The target is the ARID domain of mouse lysine-specific demethylase 5B. Its binding site is a largely helical surface formed by stretches near both ends of the domain.

Target sequence: TRVKLNFLDQIAKYWELQGSTLKIPHVERKILDLFQLNKLVAEEGGFAVVCKDRKWTKIATKMGFAPGKAVGSHIRGHYERILNPYNLFLS

Starting nanobody sequence: EVQLVESGGGLVQPGRSLTLSCAASGFTVSTYMMGWYRQAPGKQRELVAAISGDTELYADSVKGRFTISRDNAKNSIYLQMNSLRPEDTALYYCAARDSRTRRMYWGQGTQVTVSS

Predicted structure:
Amino acid sequence: TRVKLNFLDQIAKYWELQGSTLKIPHVERKILDLFQLNKLVAEEGGFAVVCKDRKWTKIATKMGFAPGKAVGSHIRGHYERILNPYNLFLS
Amino acid sequence: EVQLVESGGGLVQPGRSLTLSCAASGFTVSTYMMGWYRQAPGKQRELVAAISGDTELYADSVKGRFTISRDNAKNSIYLQMNSLRPEDTALYYCAARDSRTRRMYWGQGTQVTVSS
Repeated sequence: TRVKLNFLDQIAKYWELQGSTLKIPHVERKILDLFQLNKLVAEEGGFAVVCKDRKWTKIATKMGFAPGKAVGSHIRGHYERILNPYNLFLS
Repeated sequence: EVQLVESGGGLVQPGRSLTLSCAASGFTVSTYMMGWYRQAPGKQRELVAAISGDTELYADSVKGRFTISRDNAKNSIYLQMNSLRPEDTALYYCAARDSRTRRMYWGQGTQVTVSS
């Protein structure tokens, strides 16, 4: 959608500003939907709340991944590395 | 020592334009990520625009109306603000990020008030 494309453009520009290039990771051989991930984490109350309430597996399931602690942990790591710095930069 | 000094704020009518300036000392603006943030009363500070190298990033609320620019000879950055609206009323801060330490440096701010 137009909203998703704008979001991805903003994230890519953010990483370019930092002297890096956004590389969208794969999870279970699929390209990770950073827009959906960012939206779901925000809906749960943010990165700190999701970590405190142990909701990474819930988020992975909402994104269509099979149940498992490994997938939740991988998704958390990608959020922390890619999206968390961007969201902090906005304010 | 790093210093950032903003100027150019003021009271303007809706629909008008203003240019903000930020003079930097203690570092070279071309080697830092530079930006403008703003904070309205009762709201959180928000990014307005940022520039590094040839890349610019704008908040959605100002795209098409505001332009960030850099003048390396004057070691300064600017924010051209067109088609101003009352919701643009805020204290505007110049910011710089040291790429090595990731430390943020802030100016003291310049007030922009958009009102009839």

All structures and binding effects described here are inferred by computation, not observed in experiments. Numbering is sequential along each chain and follows no antibody scheme.

The target presents hydrophobic Leu17, Phe89 and Leu90 alongside polar Asn6, Gln10, Lys13 and Glu16. The binder initially meets them with CDR1, CDR2 and framework residues. Each design is made from, and compared with, the best so far, called the working design.

Versus the starting design, threonine in place of Glu56 is predicted to bind about equally well. Either side chain at this CDR2 position only grazes target Lys13, suggesting that the negative charge contributes little. The mutation is not kept.

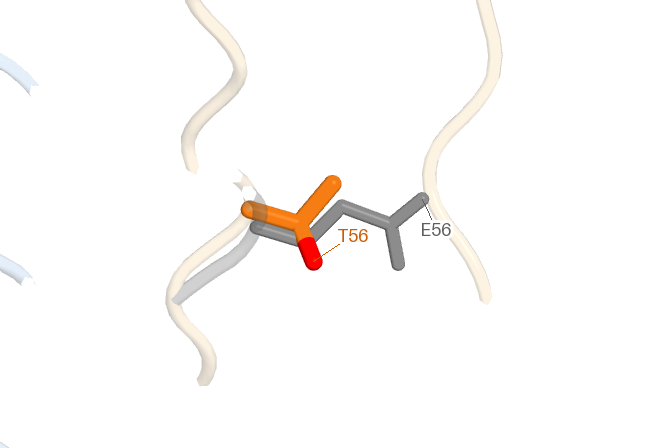
Threonine in place of Glu56, with the old side chain gray and the new one orange; target residues, blue in close-ups, are too distant to appear. The close-ups each come from a single predicted structure, whose polar contacts are dashed; a bond that most other predictions lack is treated as absent in the text.

According to the structural model, arginine in place of Thr55 with glutamine in place of Arg102 greatly decreases binding. Binder Thr55 lies against target Lys13, Glu16 and Leu17 and hydrogen bonds to Glu16, while binder Arg102 skims target Gln18. The mutant cannot be placed reliably, so crowding by the long arginine is only a conjecture.

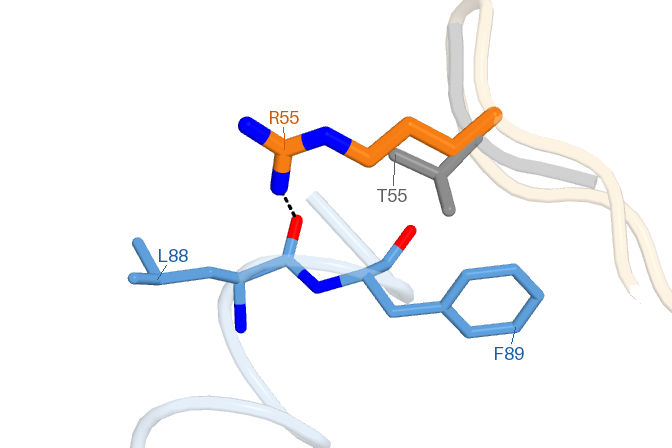
Arginine in place of Thr55, binders superposed, with target Leu88 and Phe89.

For valine in place of Thr55 with threonine in place of Glu56, predicted binding holds steady. Valine resembles threonine in shape and stays against target Glu16 and Leu17, so the lost hydrogen bond appears dispensable. The working design is unchanged.

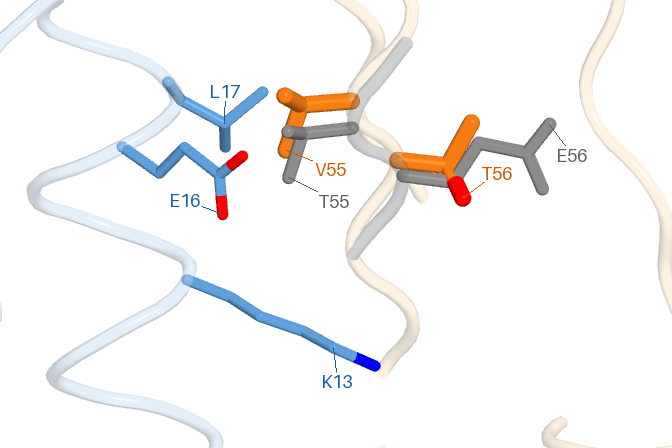
Valine and threonine in place of Thr55 and Glu56, with target Lys13, Glu16 and Leu17.

Leucine in place of both Ser52 and Thr55 is expected to be a large setback. Binder Ser52 rests on target Leu17 and hydrogen bonds to its backbone. Leucine's side chain cannot form that bond, and two larger residues may crowd CDR2, although no dependable complex emerges to show this.

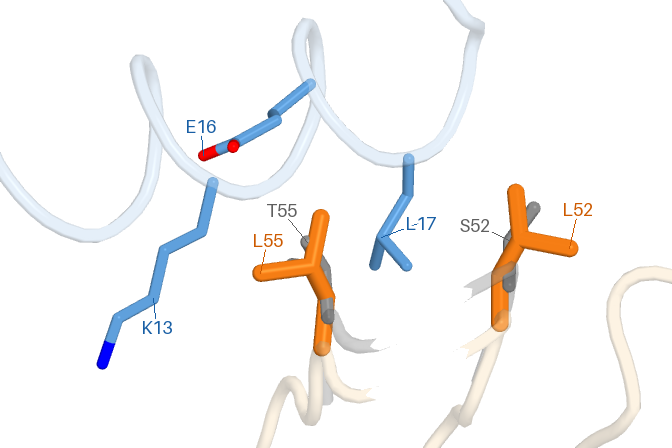
Leucines in place of Ser52 and Thr55, with target Lys13, Glu16 and Leu17.

In the computational screen, threonine in place of Ser52 with valine in place of Thr55 is predicted to weaken binding. Threonine preserves the bond to the target's Leu17 backbone, but binder Leu57 loses target Phe89 and gains Gln10. Because Val55 is tolerated above, threonine's extra methyl group is the likelier cause.

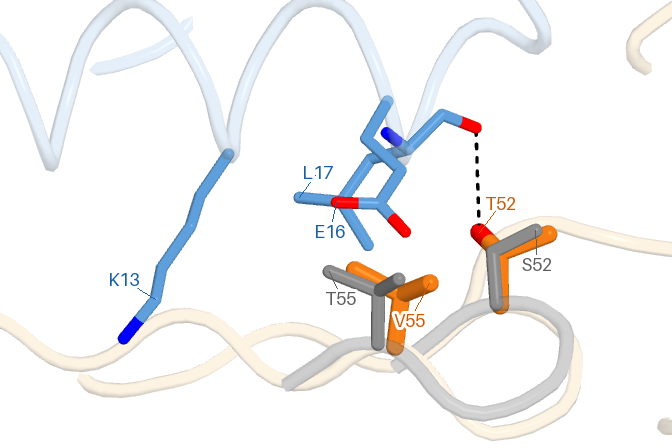
Threonine and valine in place of Ser52 and Thr55, with target Lys13, Glu16 and Leu17.

Versus the working design, valine in place of Ser52 with serine in place of Leu57 is predicted to bind far worse. Binder Leu57 spans target Lys13, Tyr14, Leu17 and Phe89, which a small polar serine probably cannot cover. Valine also removes the hydroxyl of binder Ser52. The resulting binding mode is uncertain, and either mutation could be responsible.

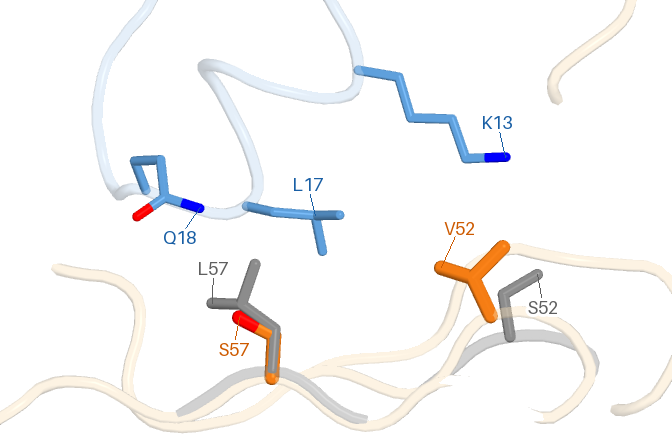
Valine and serine in place of Ser52 and Leu57, binders superposed, with target Lys13, Leu17 and Gln18.

According to the model, tyrosine in place of Ile51 with histidine in place of Tyr58 decreases binding. Binder position 51 still brushes target Leu17, and the backbone at 58 still bonds to target Gln10. The effect may be indirect: binder Tyr37 and Ser52 lose packing, and Thr55 loses its bond to target Glu16.

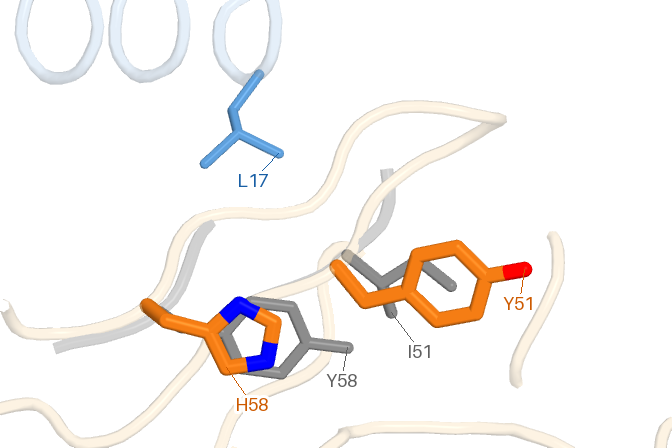
Tyrosine and histidine in place of Ile51 and Tyr58, with target Leu17.

With isoleucine in place of Met33, predicted binding improves. In CDR1, methionine contacts target Leu17 and Phe89, whereas isoleucine contacts Gln18 and Phe89. Binder Ala50 also settles against target Phe89, and binder Leu57 against target Gln10. The stiffer, branched side chain may let the surfaces fit more closely. This becomes the working design.

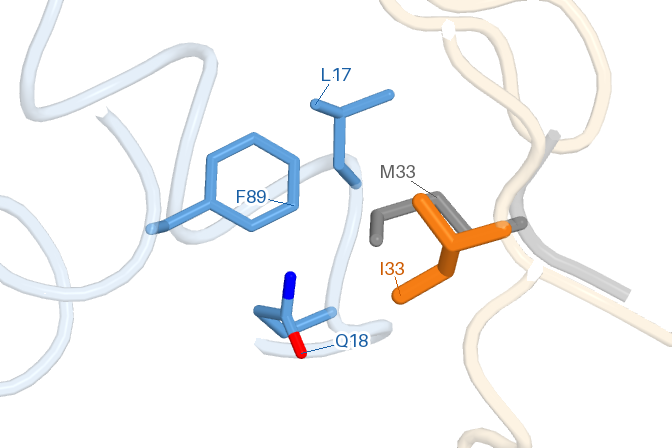
Isoleucine in place of Met33, with target Leu17, Gln18 and Phe89.

Valine in place of Ile33 with glutamine in place of Leu57 is expected to be a major setback. Both original residues contact target Phe89, and binder Leu57 also covers target Gln10 and Leu17. Shortening one and making the other polar plausibly erodes the hydrophobic contact, but the mutant's placement is too uncertain to tell.

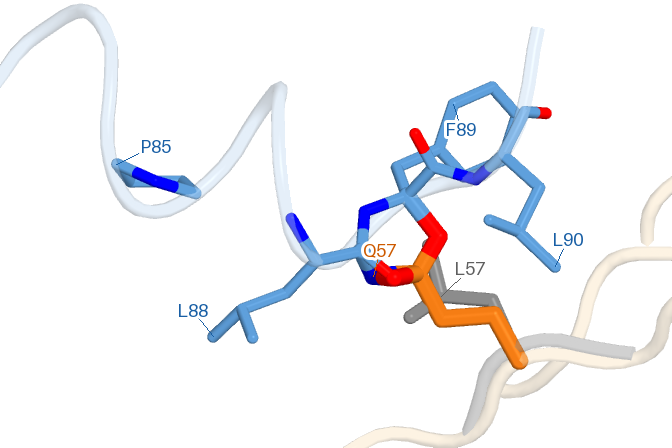
Glutamine in place of Leu57, binders superposed, with target Pro85, Leu88, Phe89 and Leu90.

In the screen, valine in place of Thr55 with arginine in place of Met104 is predicted to strengthen binding slightly. Valine gives up a hydrogen bond but remains against target Glu16 and Leu17. In CDR3, arginine lightly reaches target Leu88, Phe89 and Ser91, where methionine has no lasting contact. That reach may help, though the effects are not separated. Both mutations are carried forward.

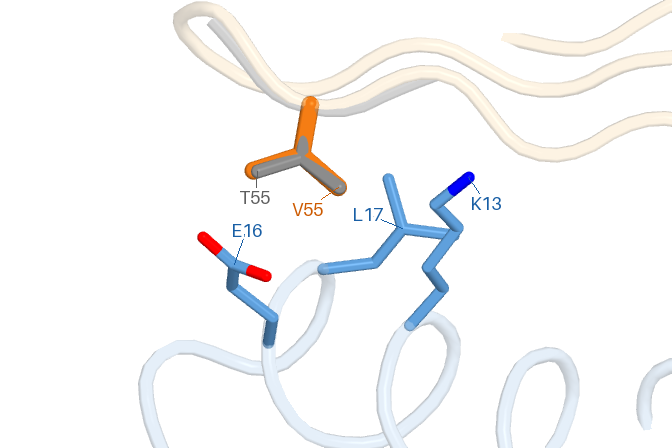
Valine in place of Thr55, with target Lys13, Glu16 and Leu17.

Versus the working design, tyrosine in place of Val55 is predicted to bind worse. Tyrosine keeps the contacts with target Glu16 and Leu17 and adds a hydrogen bond to Glu16, but binder Lys63 now approaches the similarly charged target Lys13. The ring's bulk or that repulsion may outweigh the bond.

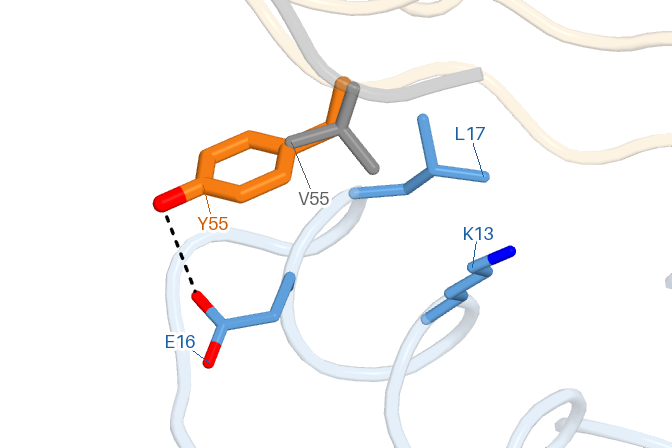
Tyrosine in place of Val55, with target Lys13, Glu16 and Leu17.

According to the model, threonine in place of Arg103 leaves binding essentially unaffected. Neither residue at this CDR3 position consistently engages the target, and arginine stays.

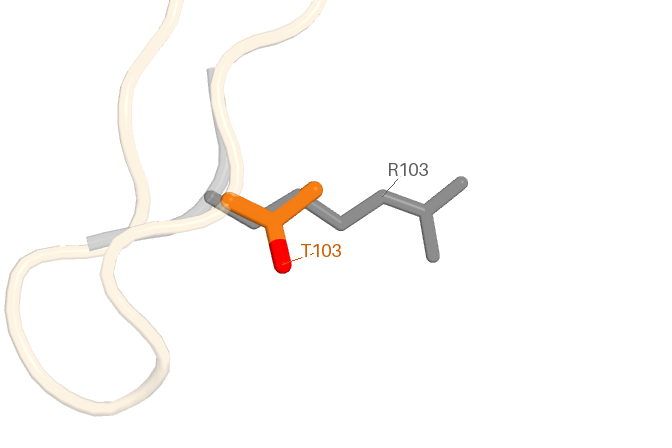
Threonine in place of Arg103, with no target residue near enough to draw.

With leucine in place of Ser52 and threonine in place of Glu56, predicted binding deteriorates. Leucine loses serine's packing and hydrogen bond with target Leu17, while binder position 56 remains peripheral. Since Thr56 alone is neutral earlier, leucine is the probable cause.

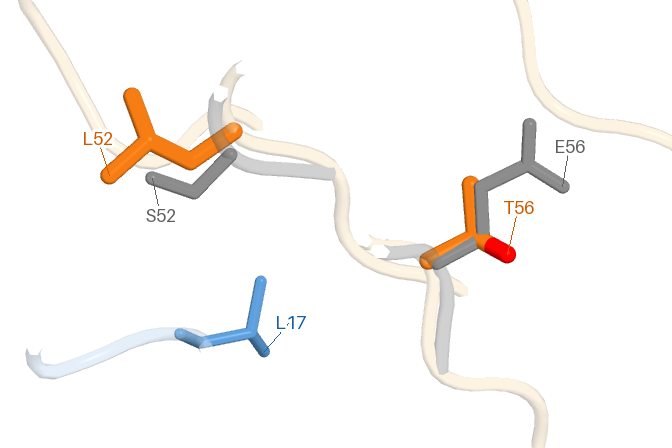
Leucine and threonine in place of Ser52 and Glu56, with target Leu17.

Methionine in place of Arg97 is expected to make little difference. It brings CDR3 into closer contact with target Phe89, and binder Gln44 gains a hydrogen bond to target Ser91, but binder Leu57 leaves target Gln10. These changes may cancel, and the mutation is not kept.

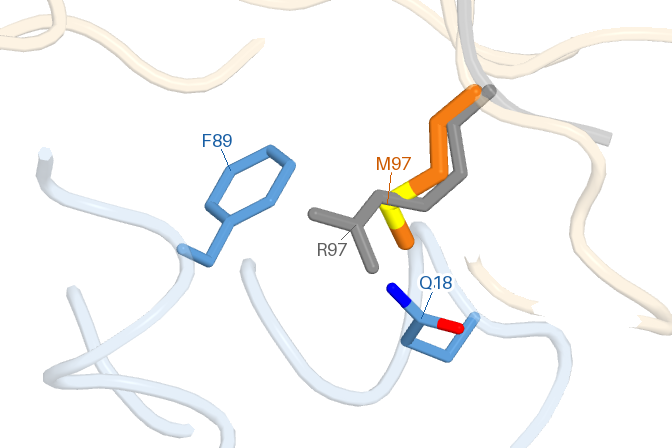
Methionine in place of Arg97, with target Gln18 and Phe89.

In the screen, glycine in place of Ser52 with threonine in place of Arg97 is predicted to strengthen binding slightly. Glycine forfeits the bond to target Leu17, and threonine, like arginine, only skims target Phe89. However, binder Arg102 now meets target Pro85, and binder Arg104 hydrogen bonds to the target's Phe89 backbone. The smaller residues may let CDR3 settle closer. Both join the working design.

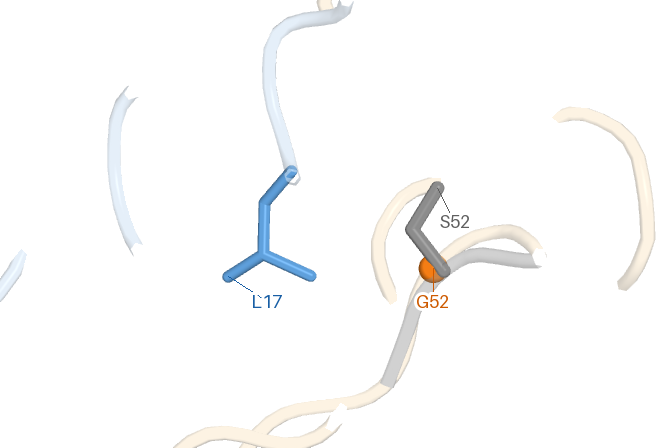
Glycine in place of Ser52, with target Leu17.

Versus the working design, glutamine in place of Val55 with valine in place of Tyr58 is predicted to bind slightly worse. Their contacts with target Glu16, Leu17 and Gln10 persist. The cost may lie elsewhere, as binder Lys63 loses its bond to target Asn6 and nears Lys13, while binder Arg102 leaves target Pro85.

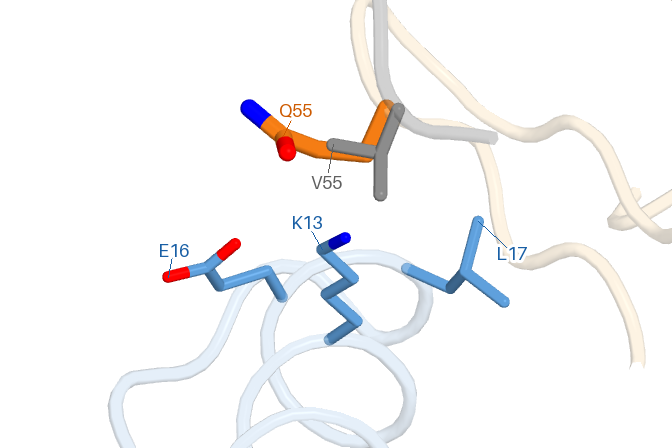
Glutamine in place of Val55, with target Lys13, Glu16 and Leu17.

According to the model, tryptophan in place of Gly52 with phenylalanine in place of Thr97 sharply decreases binding. Tryptophan lies against target Leu17 and phenylalanine grazes target Gln18, but binder Ile33 loses its hold on both. The large rings may disturb the fit more than a new salt bridge between binder Lys63 and target Asp9 can offset.

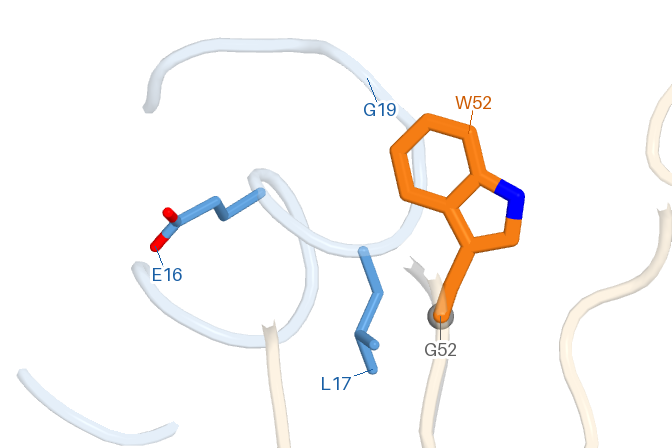
Tryptophan in place of Gly52, with target Glu16, Leu17 and Gly19.

For leucine in place of Gly52 with glycine in place of Asp54, predicted binding holds steady. Leucine now rests on target Leu17, while binder position 54 makes no stable contact either way. A flexible Gly54, or the mutations already adopted, may accommodate a leucine that fares poorly in earlier designs. Neither mutation is kept.

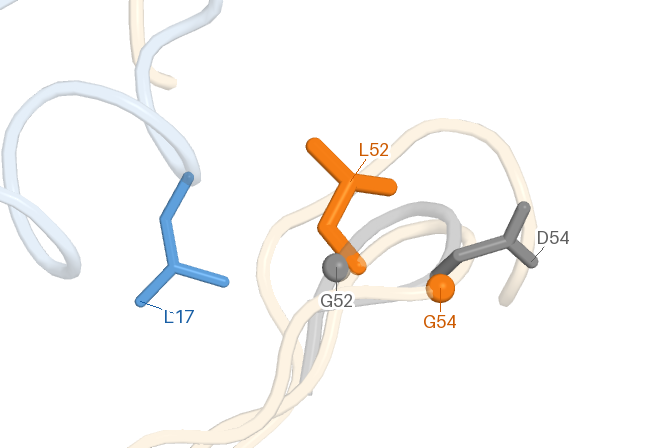
Leucine and glycine in place of Gly52 and Asp54, with target Leu17.

The best design overall carries Ile33, Gly52, Val55, Thr97 and Arg104. It is predicted to bind far better than the start, with a confidently modelled interface.

Final sequence: EVQLVESGGGLVQPGRSLTLSCAASGFTVSTYIMGWYRQAPGKQRELVAAIGGDVELYADSVKGRFTISRDNAKNSIYLQMNSLRPEDTALYYCAATDSRTRRRYWGQGTQVTVSS

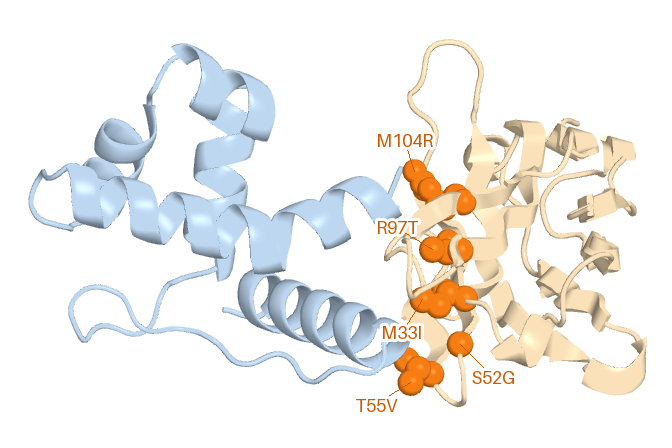
The final complex, with the target pale blue, the binder pale orange and side chains that differ from the start as orange spheres.

The predictions favor compact hydrophobic coverage of target Leu17 and Phe89 by binder Ile33, Leu47, Ala50, Val55 and Leu57. Isoleucine at 33 is the only gain isolated to a single mutation. Binder position 55 suits valine or threonine, and glycine at 52 is modestly favored together with threonine at 97, although Leu52 is tolerated in one setting.

Hydrogen bonds surround this core. Binder Tyr37, Arg45, Arg104 and the Leu47 backbone engage the target backbone from Leu88 to Ser91. Binder Asp60 and Lys63 hold target Asn6, and the binder's Tyr58 backbone meets target Gln10. Most of these positions are never varied, so their value is inferred from structure alone.

The predictions disfavor designs with long or bulky residues at binder position 55, polar replacements for Leu57, or large rings at both 52 and 97, though much of this evidence comes from paired mutations.